# A minibinder on the strands and loops of LexA

The surface this binder covered on the repressor LexA, from a candidate division WOR-3 bacterium, was a patch of nonpolar side chains on β-strands, bordered by loops and charged residues.

Target sequence: METRKKVYMFVKRYYEEKKIAPTIREVARFLGFKSTKAVKVHIDNLVKEGLLKKEKKKARGIYPVEAGLPILGKVPAGYPLLRFENIEGYINFSQFDGCFLLKVEGDSMKNAHIVDGDYVIVQPQNKADSGDIVVARVDDEFTIKRLKIKDGKYVLSPENEEYRDIECEFEIVGKVKGVIRRLL

Starting binder, 64 residues in three helices: NRHLRNIFLLMIKILRSIEDPEERERQVQNFKRVLRKNFPSEEDREEVEEFARQLDELVEELSQ

Predicted starting complex, target first:
């Protein structure tokens, strides 16, 4: 078993059993490290991978992140009905920390497959790249549009031919990072 | 901070659109978390906490 995985498993089990995080010294002792330096490297890598989170200036500040939803395989949309591959992985919701949801009203983004009643996951930020879907403020109103370049200037472009580009002044409020559609 | 103010204005519009008082209270707590997470600097701290207080006041006002 990979040493980094052993660190993760210890932190996870310790937290599940004791309801508090282990100290770095406790991790080192359990796994037989002679110093805490190697443990810190593994913890930093696990944080970058999204498996642990770290609170600064706390001796017991290393926590497991929830695993999220497992990705079990691929399902063909046509025939045959089911095909399974042994694909390990998760969609980890910690990547959306700091984001919020907006409920979509209307159909100006239908050609991007964002429809009325969807929820969009929004990362607050004031800059974006051409091709991004953004939440923008135009005067006192907020809208969801694709950011495009037209004649050397950024414009807000609907993904629906029945609507026109917004070429006046706007401010980016956030970037859309995903879509959630509730089917119930 | 202009970006912070734009986020706050969006939050105000969302809260005014929520009819269920319990849902409004849950969302206010989420909105405060979003503000604090995305604007953690000392320069923004007073404005963030002022906006957080104004969000509480709005929810209280809307529940009357």
């Amino acid at each position: 078993m990979e040493t980094r995985k052993k660190v993760y498993m210890f932190v996870k089990r310790y937290y599940e059993e004791k309801k508090i995080a282990p100290t770095i010294r406790e991790v080192a002792r359990f796994l037989g490290f002679k110093s805490t330096k190697a443990v810190k490297v593994h913890i930093d890598n696990l944080v970058k991978e999204g498996l642990l989170k770290k609170e600064k200036k706390k001796a017991r500040g290393i926590y497991p992140v929830e695993a999220g939803l497992p990705i079990l395989g691929k399902v063909p949309a046509g025939y045959p009905l089911l095909r399974f591959e042994n694909i390990e992985g998760y969609i980890n919701f910690s990547q959306f920390d700091g984001c919020f949801l907006l409920k979509v009203e209307g159909d100006s983004m239908k050609n991007a497959h964002i429809v009325d009643g969807d929820y969009v996951i929004v990362q607050p930020q004031n800059k974006a790249d051409s091709g991004d879907i953004v939440v923008a403020r135009v005067d006192d109103e907020f809208t969801i549009k694709r950011l495009k370049i037209k004649d050397g200037k950024y414009v807000l472009s609907p993904e629906n031919e029945e609507y026109r580009d917004i070429e006046c002044e706007f401010e980016i409020v956030g970037k859309v990072k995903g879509v959630i559609r509730r089917l119930l | 901070n202009r970006h912070l103010r734009n986020i706050f204005l969006l939050m105000i519009k969302i809260l005014r659109s929520i009819e269920d008082p319990e849902e409004r209270e849950r969302q206010v707590q989420n909105f405060k978390r979003v503000l604090r997470k995305n604007f953690p600097s000392e320069e923004d701290r007073e404005e963030v906490e002022e906006f957080a207080r104004q969000l509480d006041e709005l929810v209280e006002e809307l529940s009357q």

Every structure and outcome here was computed, and none was measured in an assay.

At the start, the binder's first helix laid I7, L10 and I14 across the target's F100, L102, P124, F142 and V173, while the binder's H3 met the P124–N126 loop. The second helix reached the target's D97 and G98. Each step was made from, and compared with, the best design so far.

## The two contacting helices

Step 1 combined N6K and N38H, which were predicted to weaken binding greatly. The binder's N6 had hydrogen-bonded to the target's R137 and E171, and N38 to the target's Q123 and G98 backbone. Afterward the binder could not be placed reliably. Small amides, which both donate and accept hydrogen bonds, probably suited these sites, but neither replacement could be blamed alone. Both were dropped.

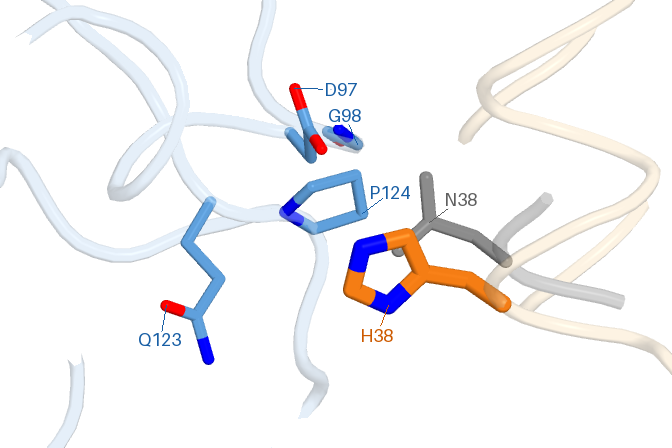
N38H is shown with the old side chain gray, the new one orange, and target D97, G98, Q123 and P124 blue. These views use one predicted model apiece and draw its polar contacts as dashes; the discussion ignores those that don't recur across predictions.

In step 2, I7V and R33Y made the binder bind better in the model. On the first helix, the smaller V7 only grazed the target's P124 and V173, where isoleucine had rested. On the second, R33 had lacked a lasting partner, whereas Y33 lay against the target's D97 and hydrogen-bonded to it. The binder's I14 also gained target F100, while L10 lost target L102. The tyrosine was a plausible source of the gain, though it was not tested alone. Both replacements were carried forward.

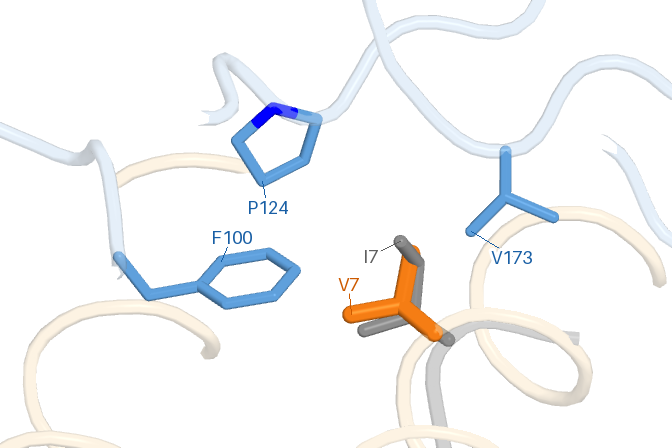
I7V is shown beside target F100, P124 and V173.

## The Q125 loop and the second helix

Bearing H3N in step 3, the binder was predicted to bind less strongly. H3 had touched the target's P124, Q125, N126 and V173 and hydrogen-bonded to the backbones of Q125 and V173. Asparagine kept only the packing against Q125 and N126, apparently too small to span the site. New contacts from the binder's N6 and L10 did not make up for it, and histidine stayed.

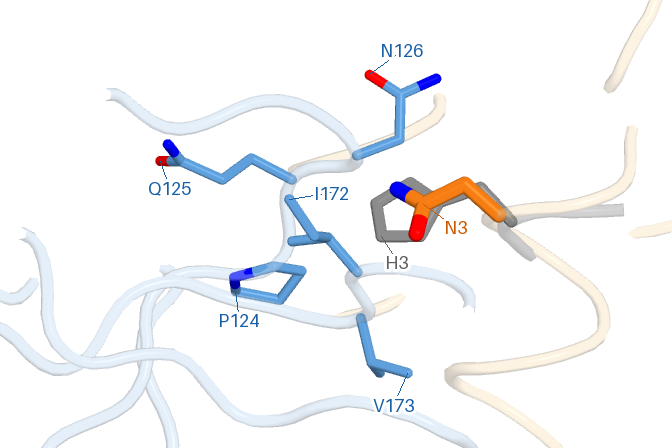
H3N is shown among target P124, Q125, N126, I172 and V173.

The expectation for step 4 was that P21N and V28A left binding about unchanged. Both lay in the second helix and engaged the target neither before nor after. They were not kept.

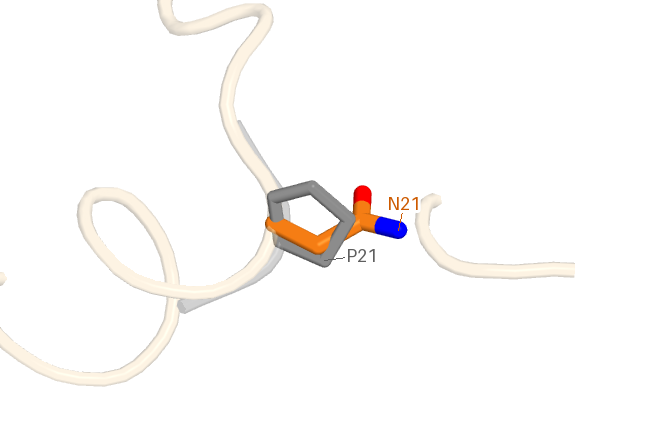
P21N is shown, with no target residue close enough to draw.

In step 5, H3F made little difference to computed binding. Phenylalanine gave up the backbone hydrogen bonds but still covered the target's P124, Q125, N126 and V173. Set beside asparagine, this suggested that filling the site mattered more than hydrogen bonding. H3 remained.

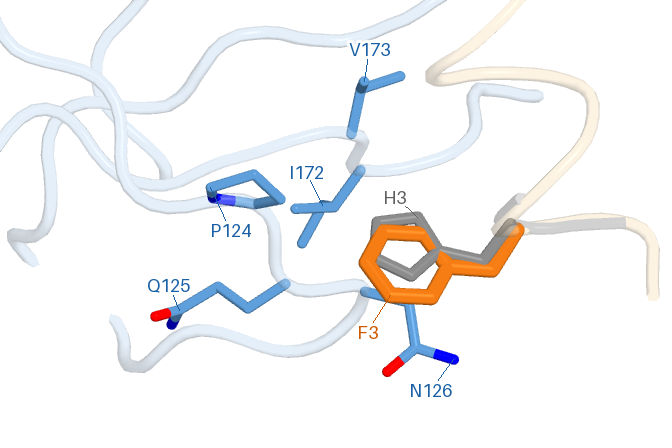
H3F is shown against target P124, Q125, N126 and V173.

With N30H in step 6, the binder was predicted to bind more strongly. N30, in the second helix, had made no consistent contact, but histidine hydrogen-bonded to the backbone of the target's C99. The neighbouring binder residue F31 also settled against target F100. This lone replacement probably helped by tying the helix to the loop beside the nonpolar patch, and it joined the best design so far.

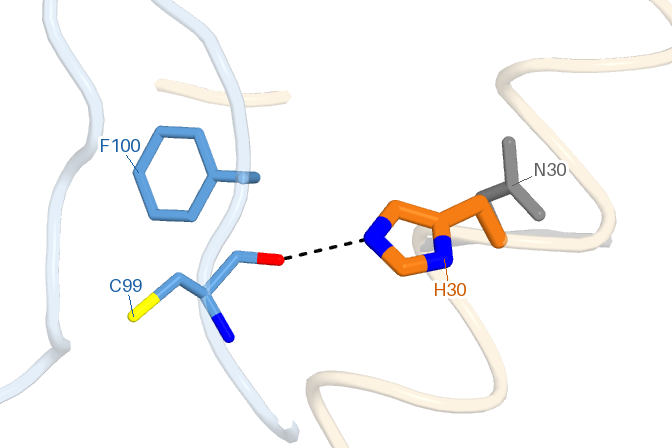
N30H is shown near target C99 and F100.

Step 7 paired R26M with V28A, and the prediction was for much the same binding. Neither second-helix position held on to the target with either side chain, and the pair was set aside.

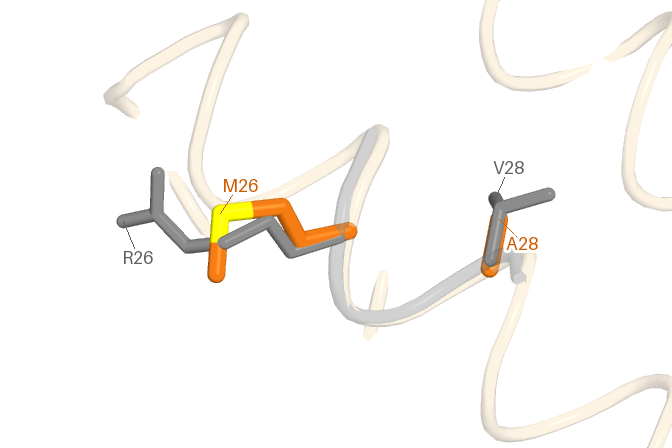
R26M and V28A are shown, with no target residue within drawing range.

## The strand surface, its rim and the third helix

In step 8, L9Y and V34I made modelled binding far worse. The binder's L9 had rested on target F142, and tyrosine extended to R137 and D140 as well. The binder's V34 had touched target G98 and F100, while isoleucine kept only F100. Although the binder's K13 gained a hydrogen bond to the target's D140 backbone, H30 lost its bond to C99, and I14 and F31 left F100. Added bulk may have shifted both helices. The pair was discarded.

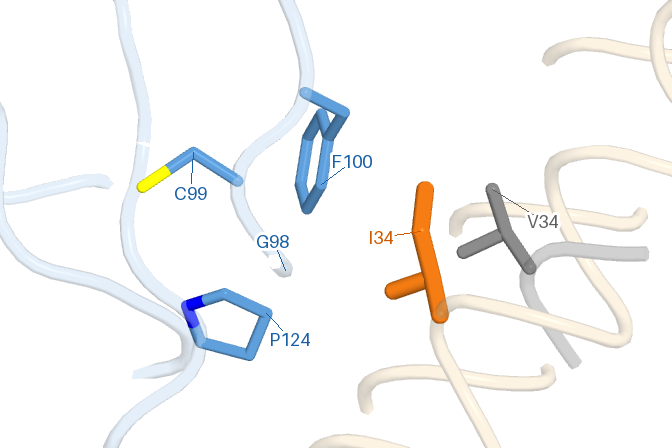
V34I is shown beside target G98, C99, F100 and P124.

Carrying Q29E and S63A in step 9, the binder had about the same predicted affinity. These positions, in the second and third helices, had no regular target partner before or after. Neither change was retained.

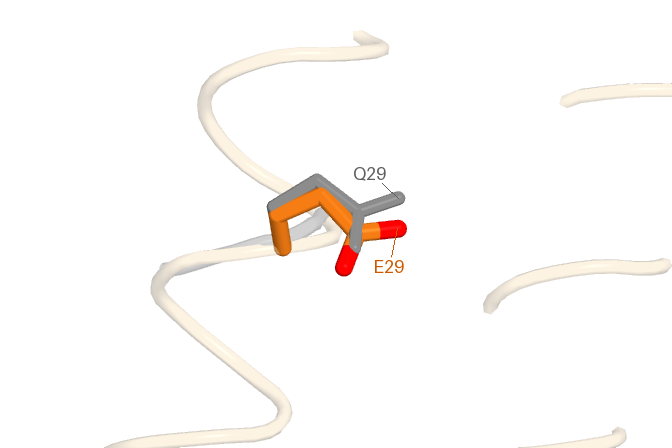
Q29E is shown, with no target residue near enough to include.

Step 10's H3F and L58A were expected to leave binding essentially as it was. Phenylalanine again preserved histidine's packing without its hydrogen bonds, and position 58, in the third helix, stayed out of the interface. The best design so far stood.

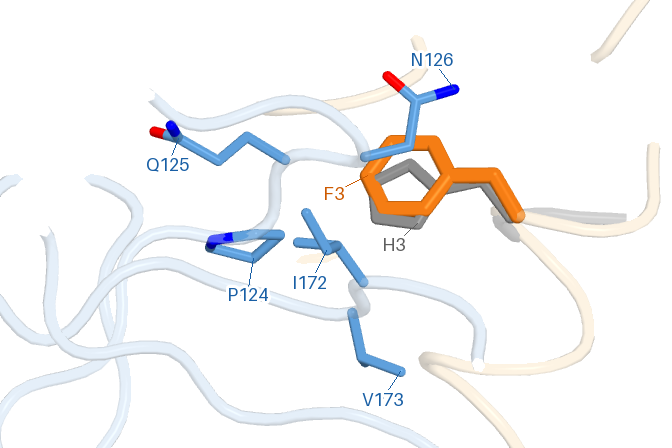
H3F is shown with target P124, Q125, N126, I172 and V173.

In step 11, V28A and E60V made no appreciable difference to computed binding. Neither the second-helix site nor the third-helix site formed a lasting contact with the target, and both replacements were left behind.

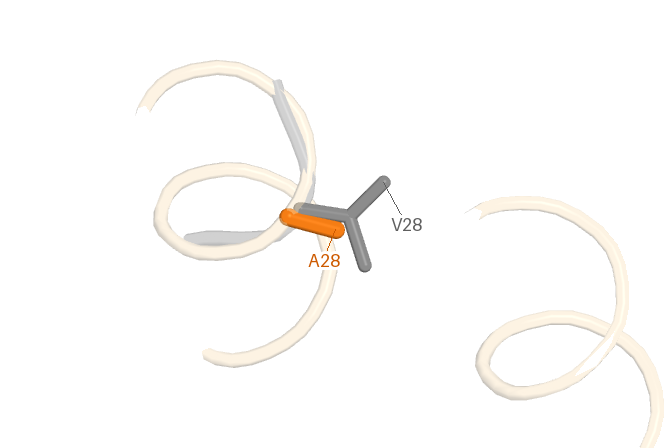
V28A is shown, with no target residue close enough to appear.

Bearing L9Q and L10T in step 12, the binder bound less strongly in the model. Its Q9 still touched target F142, and T10 still touched F100 and F142, so the contacts alone did not explain the loss. Polar side chains may have covered those aromatic rings less well. Both leucines stayed.

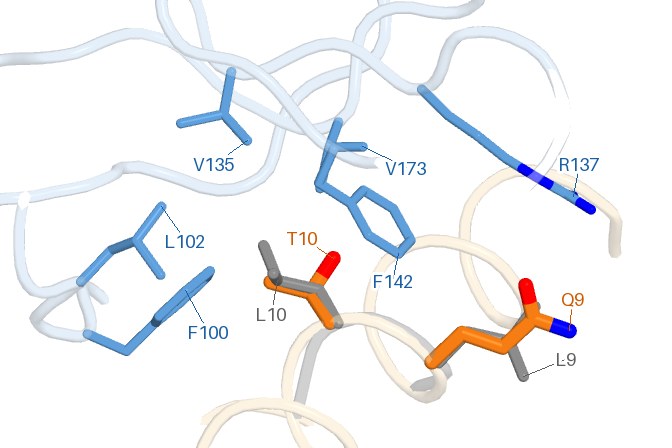
L9Q and L10T are shown near target F100, L102, V135, R137, F142 and V173.

The prediction for step 13 was that H3T and L9F weakened binding. Threonine hydrogen-bonded to the target's N126 but lost P124, V173 and histidine's backbone bonds. F9 spread from target F142 onto R137 and D140, and the binder's V34 lost target G98. Either a short residue at position 3 or a bulky one at position 9 could have been responsible. Neither was kept.

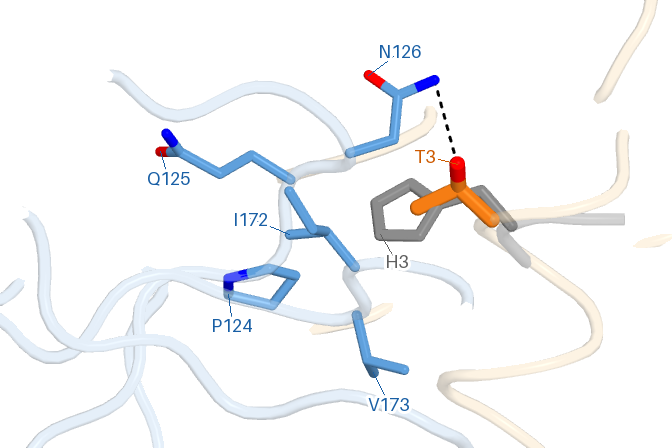
H3T is shown beside target P124, Q125, N126 and V173.

In step 14, H3L and S63K left predicted binding about the same. Leucine lost the backbone hydrogen bonds and target P124 but still reached Q125, N126 and V173, while K63 stayed off the target. The tolerated residues at position 3 thus all touched V173, which asparagine and threonine did not, suggesting that this contact mattered. The pair was not adopted.

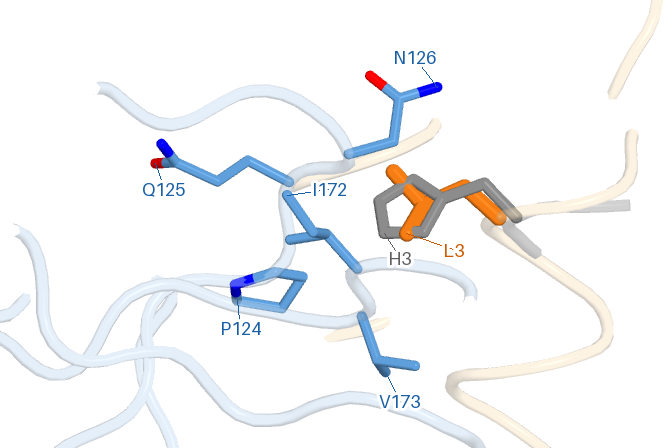
H3L is shown among target P124, Q125, N126 and V173.

With L9Y and L10K in step 15, the binder was computed to bind far less strongly. Y9 again extended to the target's R137 and D140. K10 kept target F142 but exchanged F100 for L102, and the binder's F31 also lost F100. Placing a charge on a nonpolar patch was probably costly, although the tyrosine, shared with step 8, may have contributed. Both were rejected.

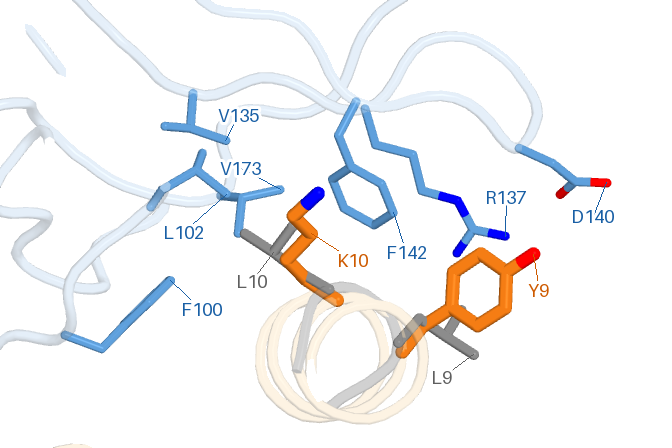
L9Y and L10K are shown near target F100, L102, R137, D140 and F142.

Step 16's F51Y was expected to leave binding about unchanged. Neither ring engaged the target from this third-helix position. The binder's R5 came near the target's similarly charged R137, with no evident cost. F51 remained.

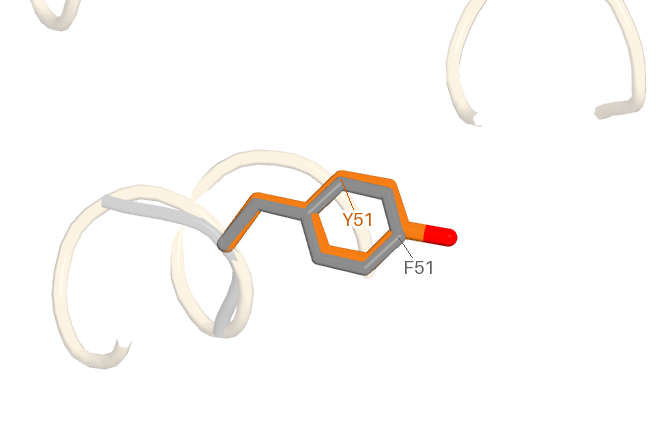
F51Y is shown, with no target residue near enough to draw.

## The D97 loop

In step 17, Y33S and K37Y made predicted binding worse. Serine lost Y33's hydrogen bond and packing with the target's D97. Y37 lay against target D97 and G98 but could not supply lysine's salt bridge. The acidic side chain thus lost both polar partners at once, a likely cause that could not be divided between the replacements. Neither was carried forward.

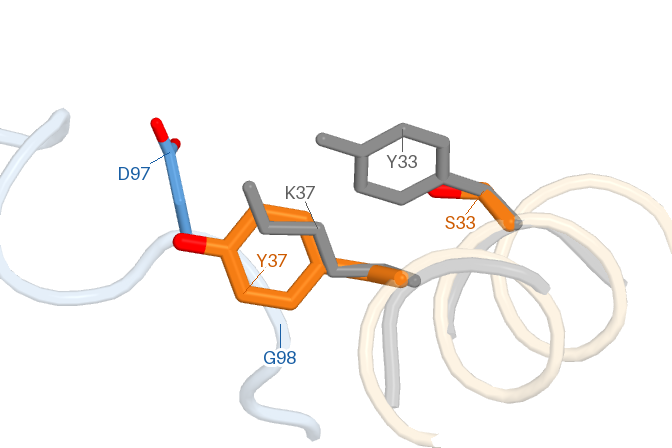
Y33S and K37Y are shown beside target D97 and G98.

## The whole interface

The best design overall came from step 6 and carried I7V, N30H and R33Y. It was predicted to bind far better than the starting design, with a confidently modelled interface.

Final sequence: NRHLRNVFLLMIKILRSIEDPEERERQVQHFKYVLRKNFPSEEDREEVEEFARQLDELVEELSQ

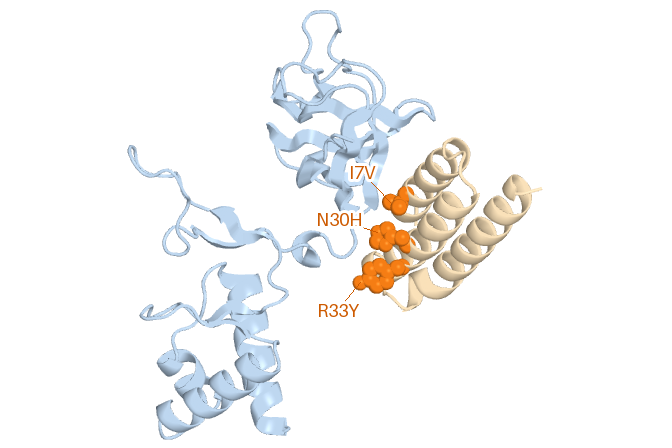
The final complex is shown with the target pale blue, the binder pale orange, and side chains that differ from the start as orange spheres.

The predictions favored a nonpolar centre, with the binder's L9, L10, I14, F31 and V34 covering the target's F100, L102 and F142. At binder position 3 they favored a side chain able to reach target V173, with histidine, phenylalanine and leucine faring similarly.

Around that centre they favored polar partners: H30 for the target's C99 backbone, and Y33 with K37 for its D97. The best design also kept the amides N6 and N38, along with untested salt bridges from R2 to target E171 and from K13 to target E141. Replacements that stayed off the target changed little.

The predictions disfavored short polar residues at position 3, aromatic residues at 9, polar or charged residues in place of L9 and L10, and the joint loss of N6 and N38 or of Y33 and K37. Apart from H3N, these warnings came from paired replacements, so each position's own share remained uncertain.